A phenylalanine sits in a loop beside a stretch of largely nonpolar helical surface on our target, a phage membrane-bound lytic murein transglycosylase E from Vibrio. The binder is a 121-residue nanobody. All structures and binding outcomes here are computed, not measured.

Target sequence: MPPELVIAVITQESRFEAHAQSPKGAKGLMQLMDINSVGIDPFDVDSNVGRGTALLARLLNQYDDVRLALAAYNAGEGNVRKYGGIPPFKETQHYVSRVVAHYEQLK

Starting nanobody: QVQLQESGGGLVQAGGSLRLSCTYSGQISRILVMGWFRQAPGKERETVATIYLKGDVTQYADAVKGRFTISRDNAKDTVYLEMNSLKPEDTAVYYCASLYVSRSGRVEINWGQGTQVTVSS

Co-folded model of the target and the binder:
Amino acid sequence: MPPELVIAVITQESRFEAHAQSPKGAKGLMQLMDINSVGIDPFDVDSNVGRGTALLARLLNQYDDVRLALAAYNAGEGNVRKYGGIPPFKETQHYVSRVVAHYEQLK
Amino acid sequence: QVQLQESGGGLVQAGGSLRLSCTYSGQISRILVMGWFRQAPGKERETVATIYLKGDVTQYADAVKGRFTISRDNAKDTVYLEMNSLKPEDTAVYYCASLYVSRSGRVEINWGQGTQVTVSS
């Protein structure tokens, strides 16, 4: 997993705020939902980034496309499957665009 | 590991300027990102600005965009936060931090001791 991609995701998800929590219950540096943080403290920096990185690595392997992997990370794999690609959600499209742009700057 | 030394805090009037400095030493090759964070009394620590050291790519919190600038002097292993048009809401302890992220997602964050910035109205 490129550290630069992880840094771009952390920046967009939490701006490095380890205790960030969204209205939908996403937590920590990589904004993990409860299903992705079973057995860890999602506010522990190392555990959160370890799980978020593992999830993102799996999605990259599954889709073999950075944009699709990021869309699945933000919107869920079910929505990527349902729409056959990046879902028509403004939040998700903006997320993918911002993370990719930041990643390309860091490369 | 990585040692951080902040300086430059103080008391300033609203509308004024300050420049914070953070010198880093030790295992410098393990630093990917340097950042400035702040914590006001009774509030959680929040991000102010970050800089990715390869290429000096910067990011800012919305509250400070256009007023604060993060920069680096590569020769001096020093990161700066230039703070202009300061507001009472900027009053906080400012912390320098270094961040490393491995390919496996292991994270190391090192924090400075903090420097007080007080903006009087």

Numbering runs sequentially along each chain, without an antibody scheme. That phenylalanine is target F16, initially surrounded by binder F37, T50 and L99. The binder's CDR1 and CDR2 loops meet target I7, while CDR3 reaches target V45, D46 and V49. Each mutant is made from, and compared with, the parent: the best design so far.

Is binding to the target preserved in the V107T mutant?

Result: Preserved and improved, by prediction. In CDR3, threonine keeps valine's contacts with target V45 and V49 and its backbone hydrogen bond to D46. It offers a similar branched shape with a hydroxyl added, but the contacts do not explain the gain, and binder T47 even loses its packing against target R15. This mutant becomes the parent.

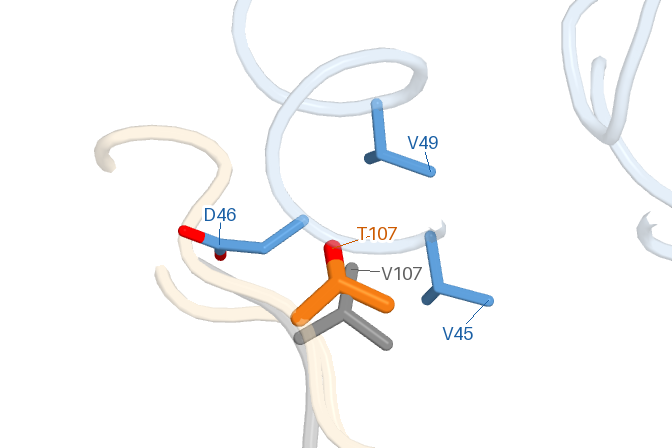
V107T beside target V45, D46 and V49, with the old side chain gray, the new one orange and target residues blue. Each close-up shows one of several predicted models, with close polar atoms joined by dashes; some don't hold up in repeat predictions, and the text doesn't count them.

What happens to affinity when G105N is introduced into the binder?

Result: Predicted affinity falls sharply. The CDR3 glycine only grazes target D46, V49, G50 and T53. Asparagine may crowd this spot or restrict the loop's backbone, but the mutant cannot be placed reliably on the target, so the cause is uncertain. The parent stays.

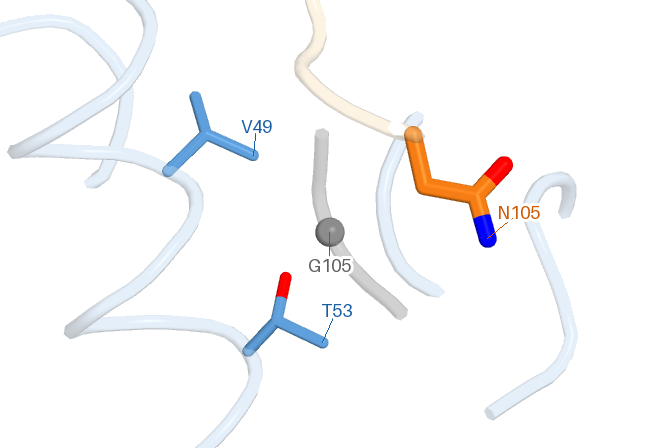
G105N laid onto the parent's pose, near target V49 and T53.

Would Y52S with V57S leave the nanobody binding any differently from the parent?

Result: Yes, far more weakly in the model. In CDR2, Y52 hydrogen-bonds to target E4 and lies against E4, I7 and L106, while binder V57 rests on target Q105 and L106. The new S52 merely brushes target L106, and S57 hydrogen-bonds to the backbone of target Q105. Contacts also rearrange around target R15 and F16. Two small polar side chains probably cover this helical surface poorly, though neither can be blamed alone. Both are discarded.

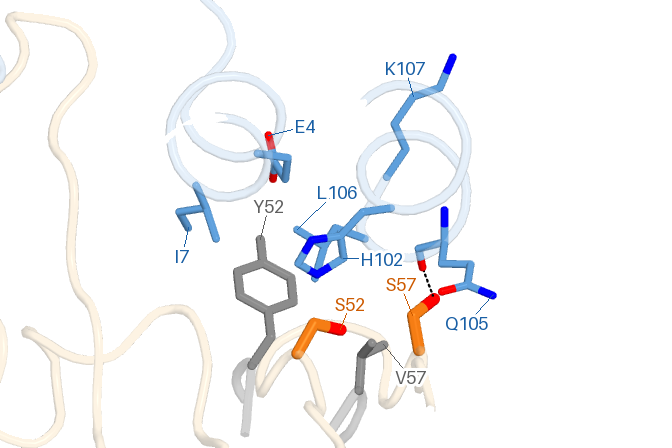
Y52S and V57S with target E4, I7, H102, Q105 and L106.

For binding to the target, is V57P an upgrade or a downgrade?

Result: A large predicted downgrade. Proline still meets target Q105 and L106, but the binder loses the Y52 hydrogen bond to target E4, the R45 salt bridge to target E17 and the V101 contact with target V6, while R106 gains contact with target D46. Proline's constrained backbone may disturb how the nanobody sits. Valine stays.

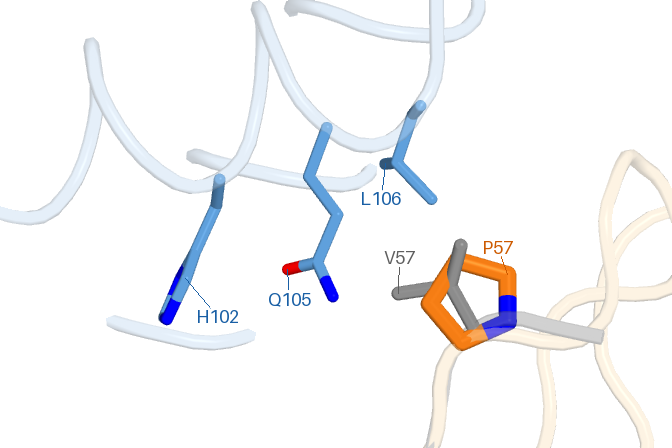
V57P next to target H102, Q105 and L106.

Does binding survive the L32N substitution?

Result: Yes, predicted binding is essentially preserved. Asparagine in CDR1 leans on target I7 as leucine does, and binder V101 now reaches I7 too. This contact apparently tolerates a polar side chain of similar size. With no clear gain, the parent is unchanged.

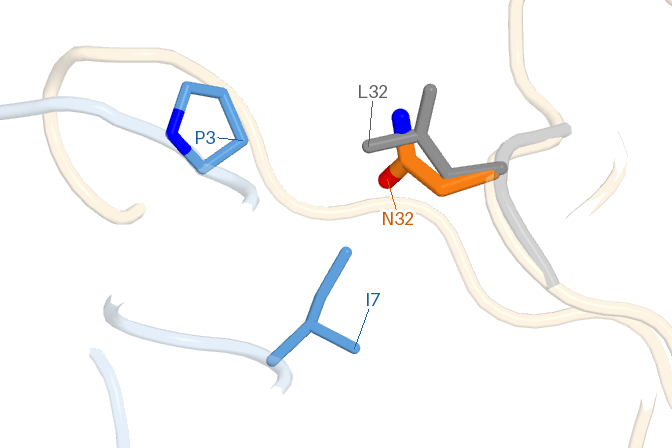
L32N near target P3 and I7.

What happens to affinity when L32N and G105N are introduced together?

Result: Computed affinity rises. Binder N32 keeps the contact with target I7. Where glycine offers only glancing contacts, N105 hydrogen-bonds to the backbone of target M1 and nestles against M1 and T53. Binder V101 gains target P3 and I7, although Y52 and R103 lose their packing against target E4 and P3, respectively.

Separately, one substitution is neutral and the other very damaging, so the gain belongs to the pair. Perhaps N32 lets CDR3 settle where the amide of N105 can find a partner. Both enter the parent.

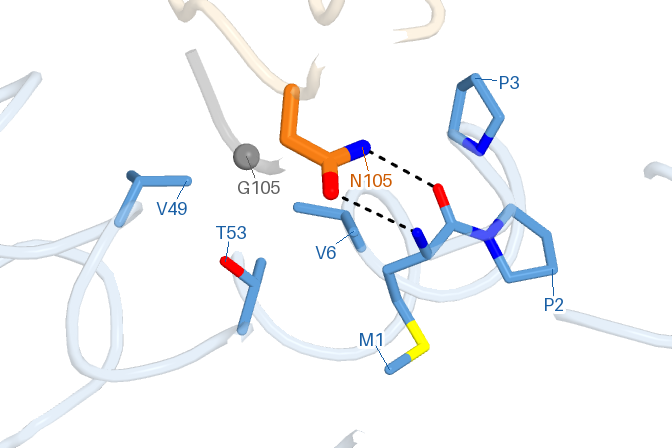
G105N among target M1, P2, P3, V6, V49 and T53.

Would R103I make the nanobody bind any differently?

Result: No, essentially no differently, by prediction. The CDR3 arginine skims target M1 and P3, whereas isoleucine sits against P3. A nonpolar side chain suits the proline ring, but the added contact brings no clear benefit and is not adopted.

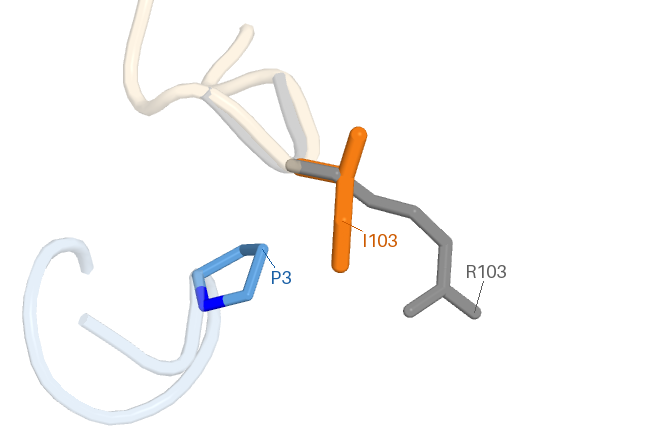
R103I beside target P3.

Is the mutant combining L99P and V101L an upgrade or a downgrade?

Result: A severe downgrade in predicted binding. In the parent, these CDR3 residues cover the nonpolar middle of the site: L99 meets target I7, I10 and F16, and V101 meets target P3, V6 and I7. The mutant has no dependable modelled arrangement. Proline could distort the loop's base, or the larger leucine could crowd the helix, but their effects cannot be separated. Neither is kept.

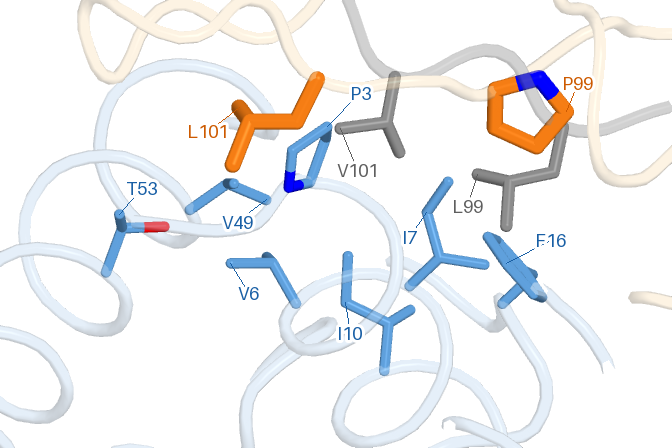
L99P and V101L with target P3, V6, I7, I10 and F16.

Is binding preserved when Q59P accompanies N105Y?

Result: No, it is predicted to be greatly reduced. Proline in CDR2 retains contact with target H102 but cannot make glutamine's hydrogen bond to target Q105. Tyrosine in CDR3 keeps asparagine's interactions with target M1 and T53 and adds V6. Elsewhere, binder A97 gains target F16, but Y52, V57 and V101 lose target I7, L106 and P3, respectively. A disturbed CDR2 is plausible, though tyrosine's bulk may also matter. The parent stands.

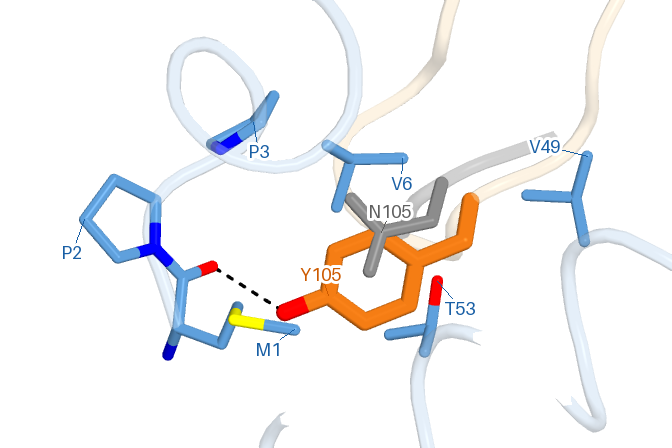
N105Y among target M1, P3, V6 and T53.

How does affinity respond to N105G together with I109E?

Result: Modelled affinity holds steady. Glycine gives up the hold on target M1 and most contact with T53. At CDR3 position 109, glutamate meets target V45 in place of isoleucine's F16 and L29. Target E17 loses its salt bridge to binder R45 but gains hydrogen bonds to binder T47. The gains may offset the losses, and the pair is not carried forward.

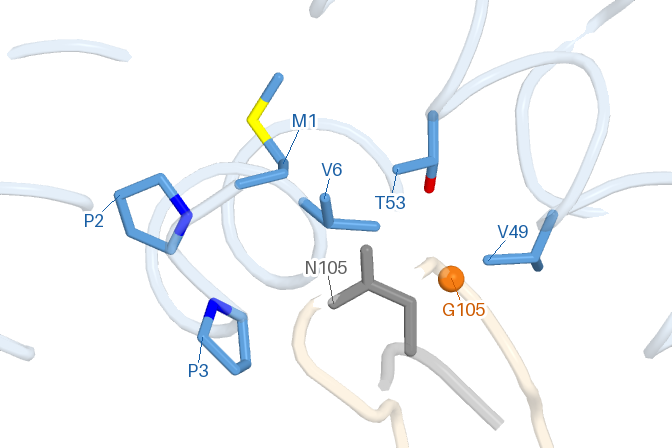
N105G near target M1, P3, V49 and T53.

Would Y52F change how strongly the nanobody binds?

Result: No, expected binding is about the same. Removing the hydroxyl removes the hydrogen bond to target E4, while the ring still covers target I7 and L106. This suggests that the ring matters more than the hydrogen bond. The parent keeps tyrosine.

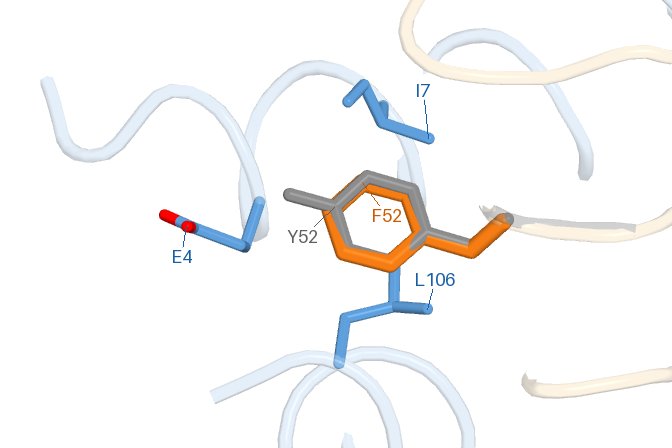
Y52F with target E4, I7 and L106.

For binding, does I109M count as an upgrade or a downgrade?

Result: A predicted upgrade. Isoleucine contacts target F16 and L29, whereas methionine spans F16 and V45. Binder Q59 also gains contact with target T11. The longer, flexible nonpolar chain may fit better between the target's loop and the neighbouring helix. I109M joins the parent.

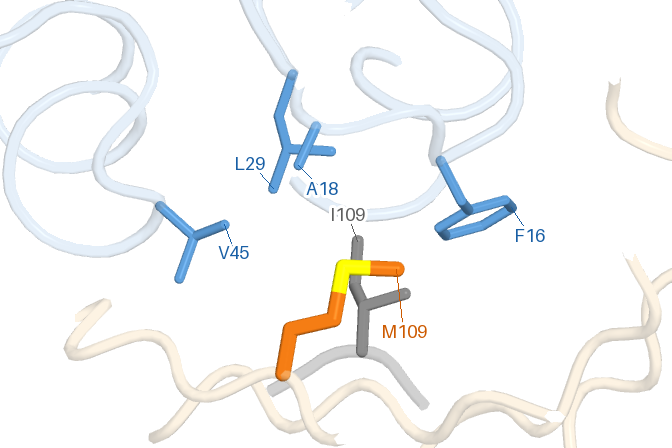
I109M among target F16, A18, L29 and V45.

Is binding preserved in a mutant carrying L99Y and R106F?

Result: No, computed binding drops steeply. Tyrosine still meets target F16, but phenylalanine at CDR3 position 106 loses arginine's salt bridge to target D46 and hardly reaches that residue. The nanobody shifts, separating its N32, T50 and Q59 from target I7, F16 and T11, respectively. Extra bulk at 99 or the lost charge could be responsible, and this mutant alone cannot tell us which. Both are dropped.

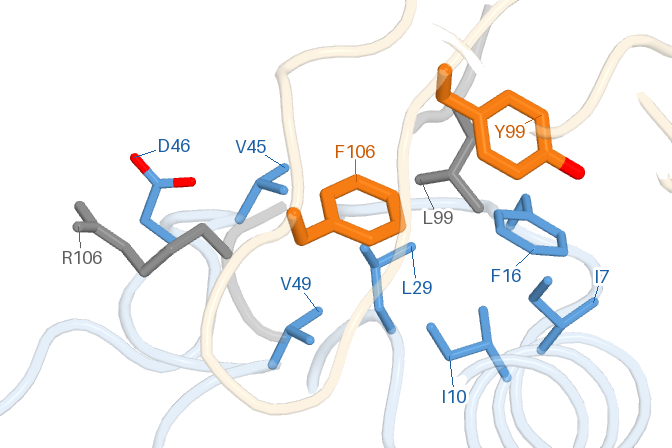
L99Y and R106F with target I7, I10, F16, V45 and D46.

What happens to affinity with R106M?

Result: Predicted affinity holds steady. Methionine also gives up the salt bridge and close contact with target D46, so that charge pair appears dispensable. The preceding loss therefore more likely reflects Y99, the ring at 106, or their combination. Arginine stays.

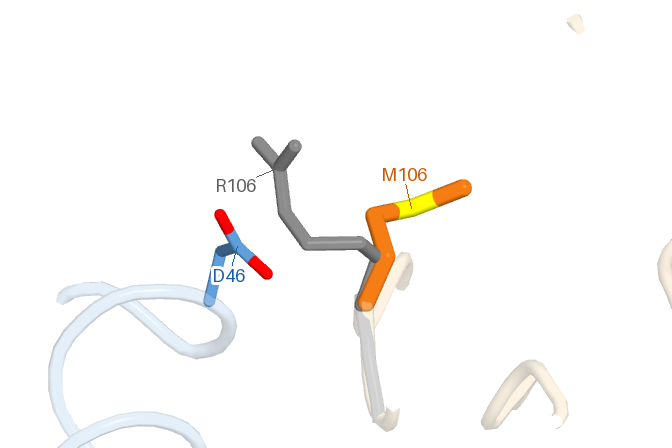
R106M beside target D46.

Would the K54S mutant bind any differently from the parent?

Result: Not appreciably, in the model. The CDR2 lysine makes only marginal contact with target E4, and serine has no consistent target partner. Although lysine and glutamate carry opposite charges, their loose approach seems to contribute little. The parent is retained.

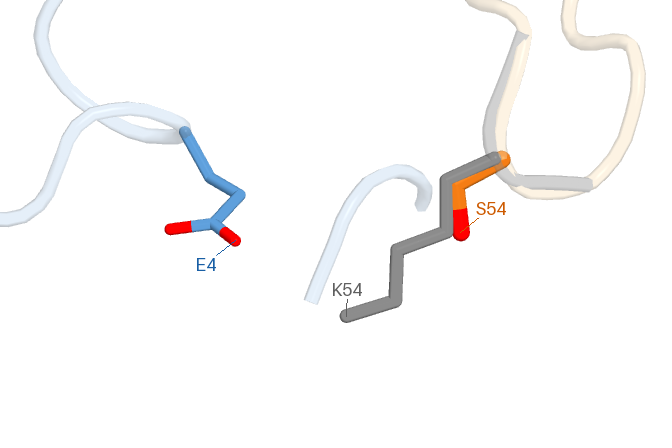
K54S near target E4.

Is R106N an upgrade or a downgrade?

Result: Neither; a sideways move in predicted binding. Short, neutral asparagine scarcely reaches target D46 and forms no salt bridge. A polar replacement thus fares like nonpolar methionine, reinforcing the inference that charge is optional here. It is not adopted.

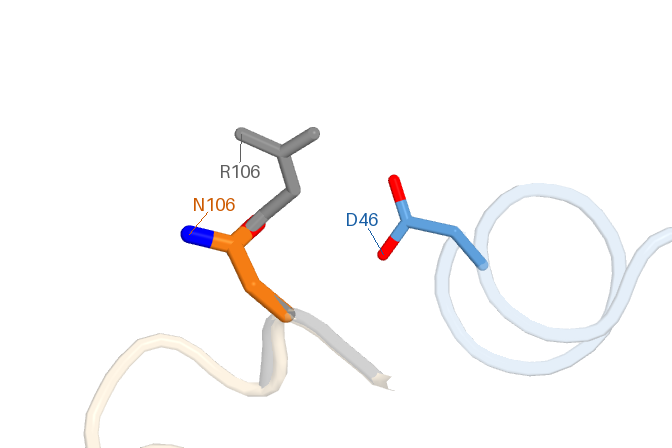
R106N beside target D46.

Does binding hold up under S102G plus T107P?

Result: No, modelled binding is reduced. CDR3 position 102 only brushes target P3 with either residue. Proline at 107 touches target D46 and V49 but loses V45 and, having no amide hydrogen, the backbone hydrogen bond to D46. Binder N105 also lets go of target M1 and T53. The missing bond may unsettle CDR3, though glycine's flexibility could contribute. Neither substitution is kept.

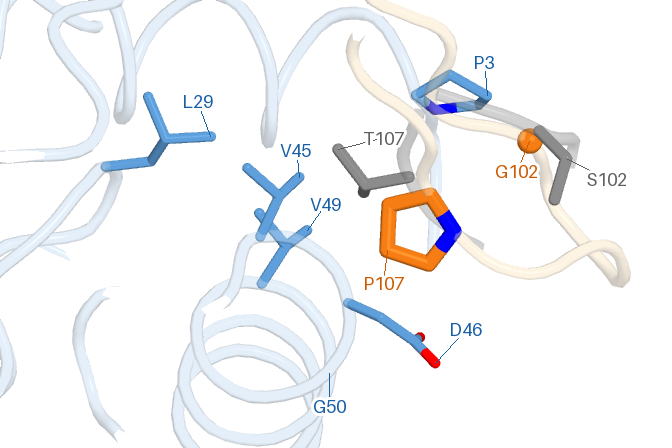
S102G and T107P with target P3, V45, D46 and V49.

What does introducing E108R do to affinity?

Result: Computed affinity stays level. Either side chain at this CDR3 position just grazes target V45, which may be why reversing the charge matters so little. Binder M109 picks up target L29 without evident benefit, and the parent stays.

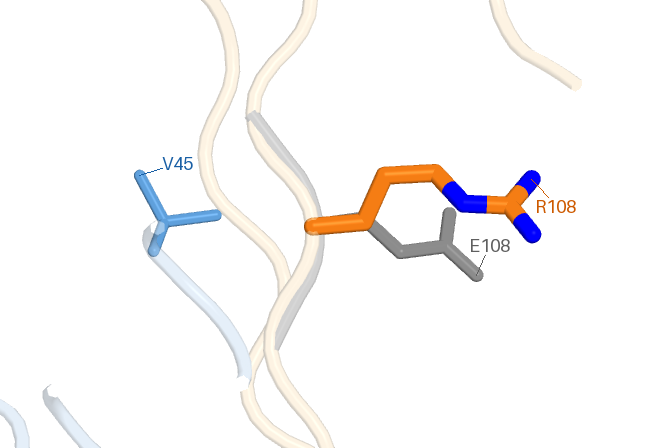
E108R near target V45.

The best design overall carries L32N, G105N, V107T and I109M, and is predicted to bind far better than the starting nanobody, with a confidently modelled interface.

Final sequence: QVQLQESGGGLVQAGGSLRLSCTYSGQISRINVMGWFRQAPGKERETVATIYLKGDVTQYADAVKGRFTISRDNAKDTVYLEMNSLKPEDTAVYYCASLYVSRSNRTEMNWGQGTQVTVSS

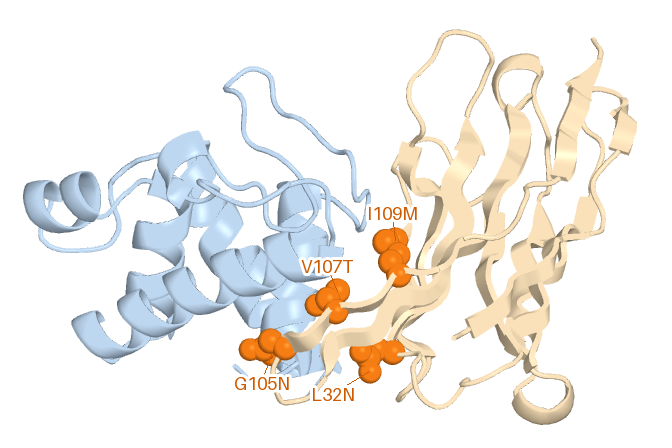
The final complex, with the target pale blue, the binder pale orange and side chains that differ from the start as orange spheres.

Against this target, the predictions favor close, mostly nonpolar coverage of F16 and the adjacent helices. Binder V33, F37, T50, L99 and M109 surround target F16, with flexible methionine preferred to isoleucine at 109. Binder V101 covers target P3, V6 and I7. An aromatic ring at binder 52, either tyrosine or phenylalanine, spans target I7 and L106, with valine at 57 alongside.

Around that core, they favor threonine at binder 107, its backbone free to hydrogen-bond to target D46, and asparagine at 105 reaching target M1, provided asparagine also occupies binder 32. The charges at binder 54, 103, 106 and 108 can each change with little predicted effect. The changes to avoid are proline at 57, shrinking 52 and 57 together to serine, and pairing aromatic rings at 99 and 106. Prolines at 59, 99 and 107 also call for caution, since each appears in a mutant with weaker predicted binding, though always alongside a second substitution.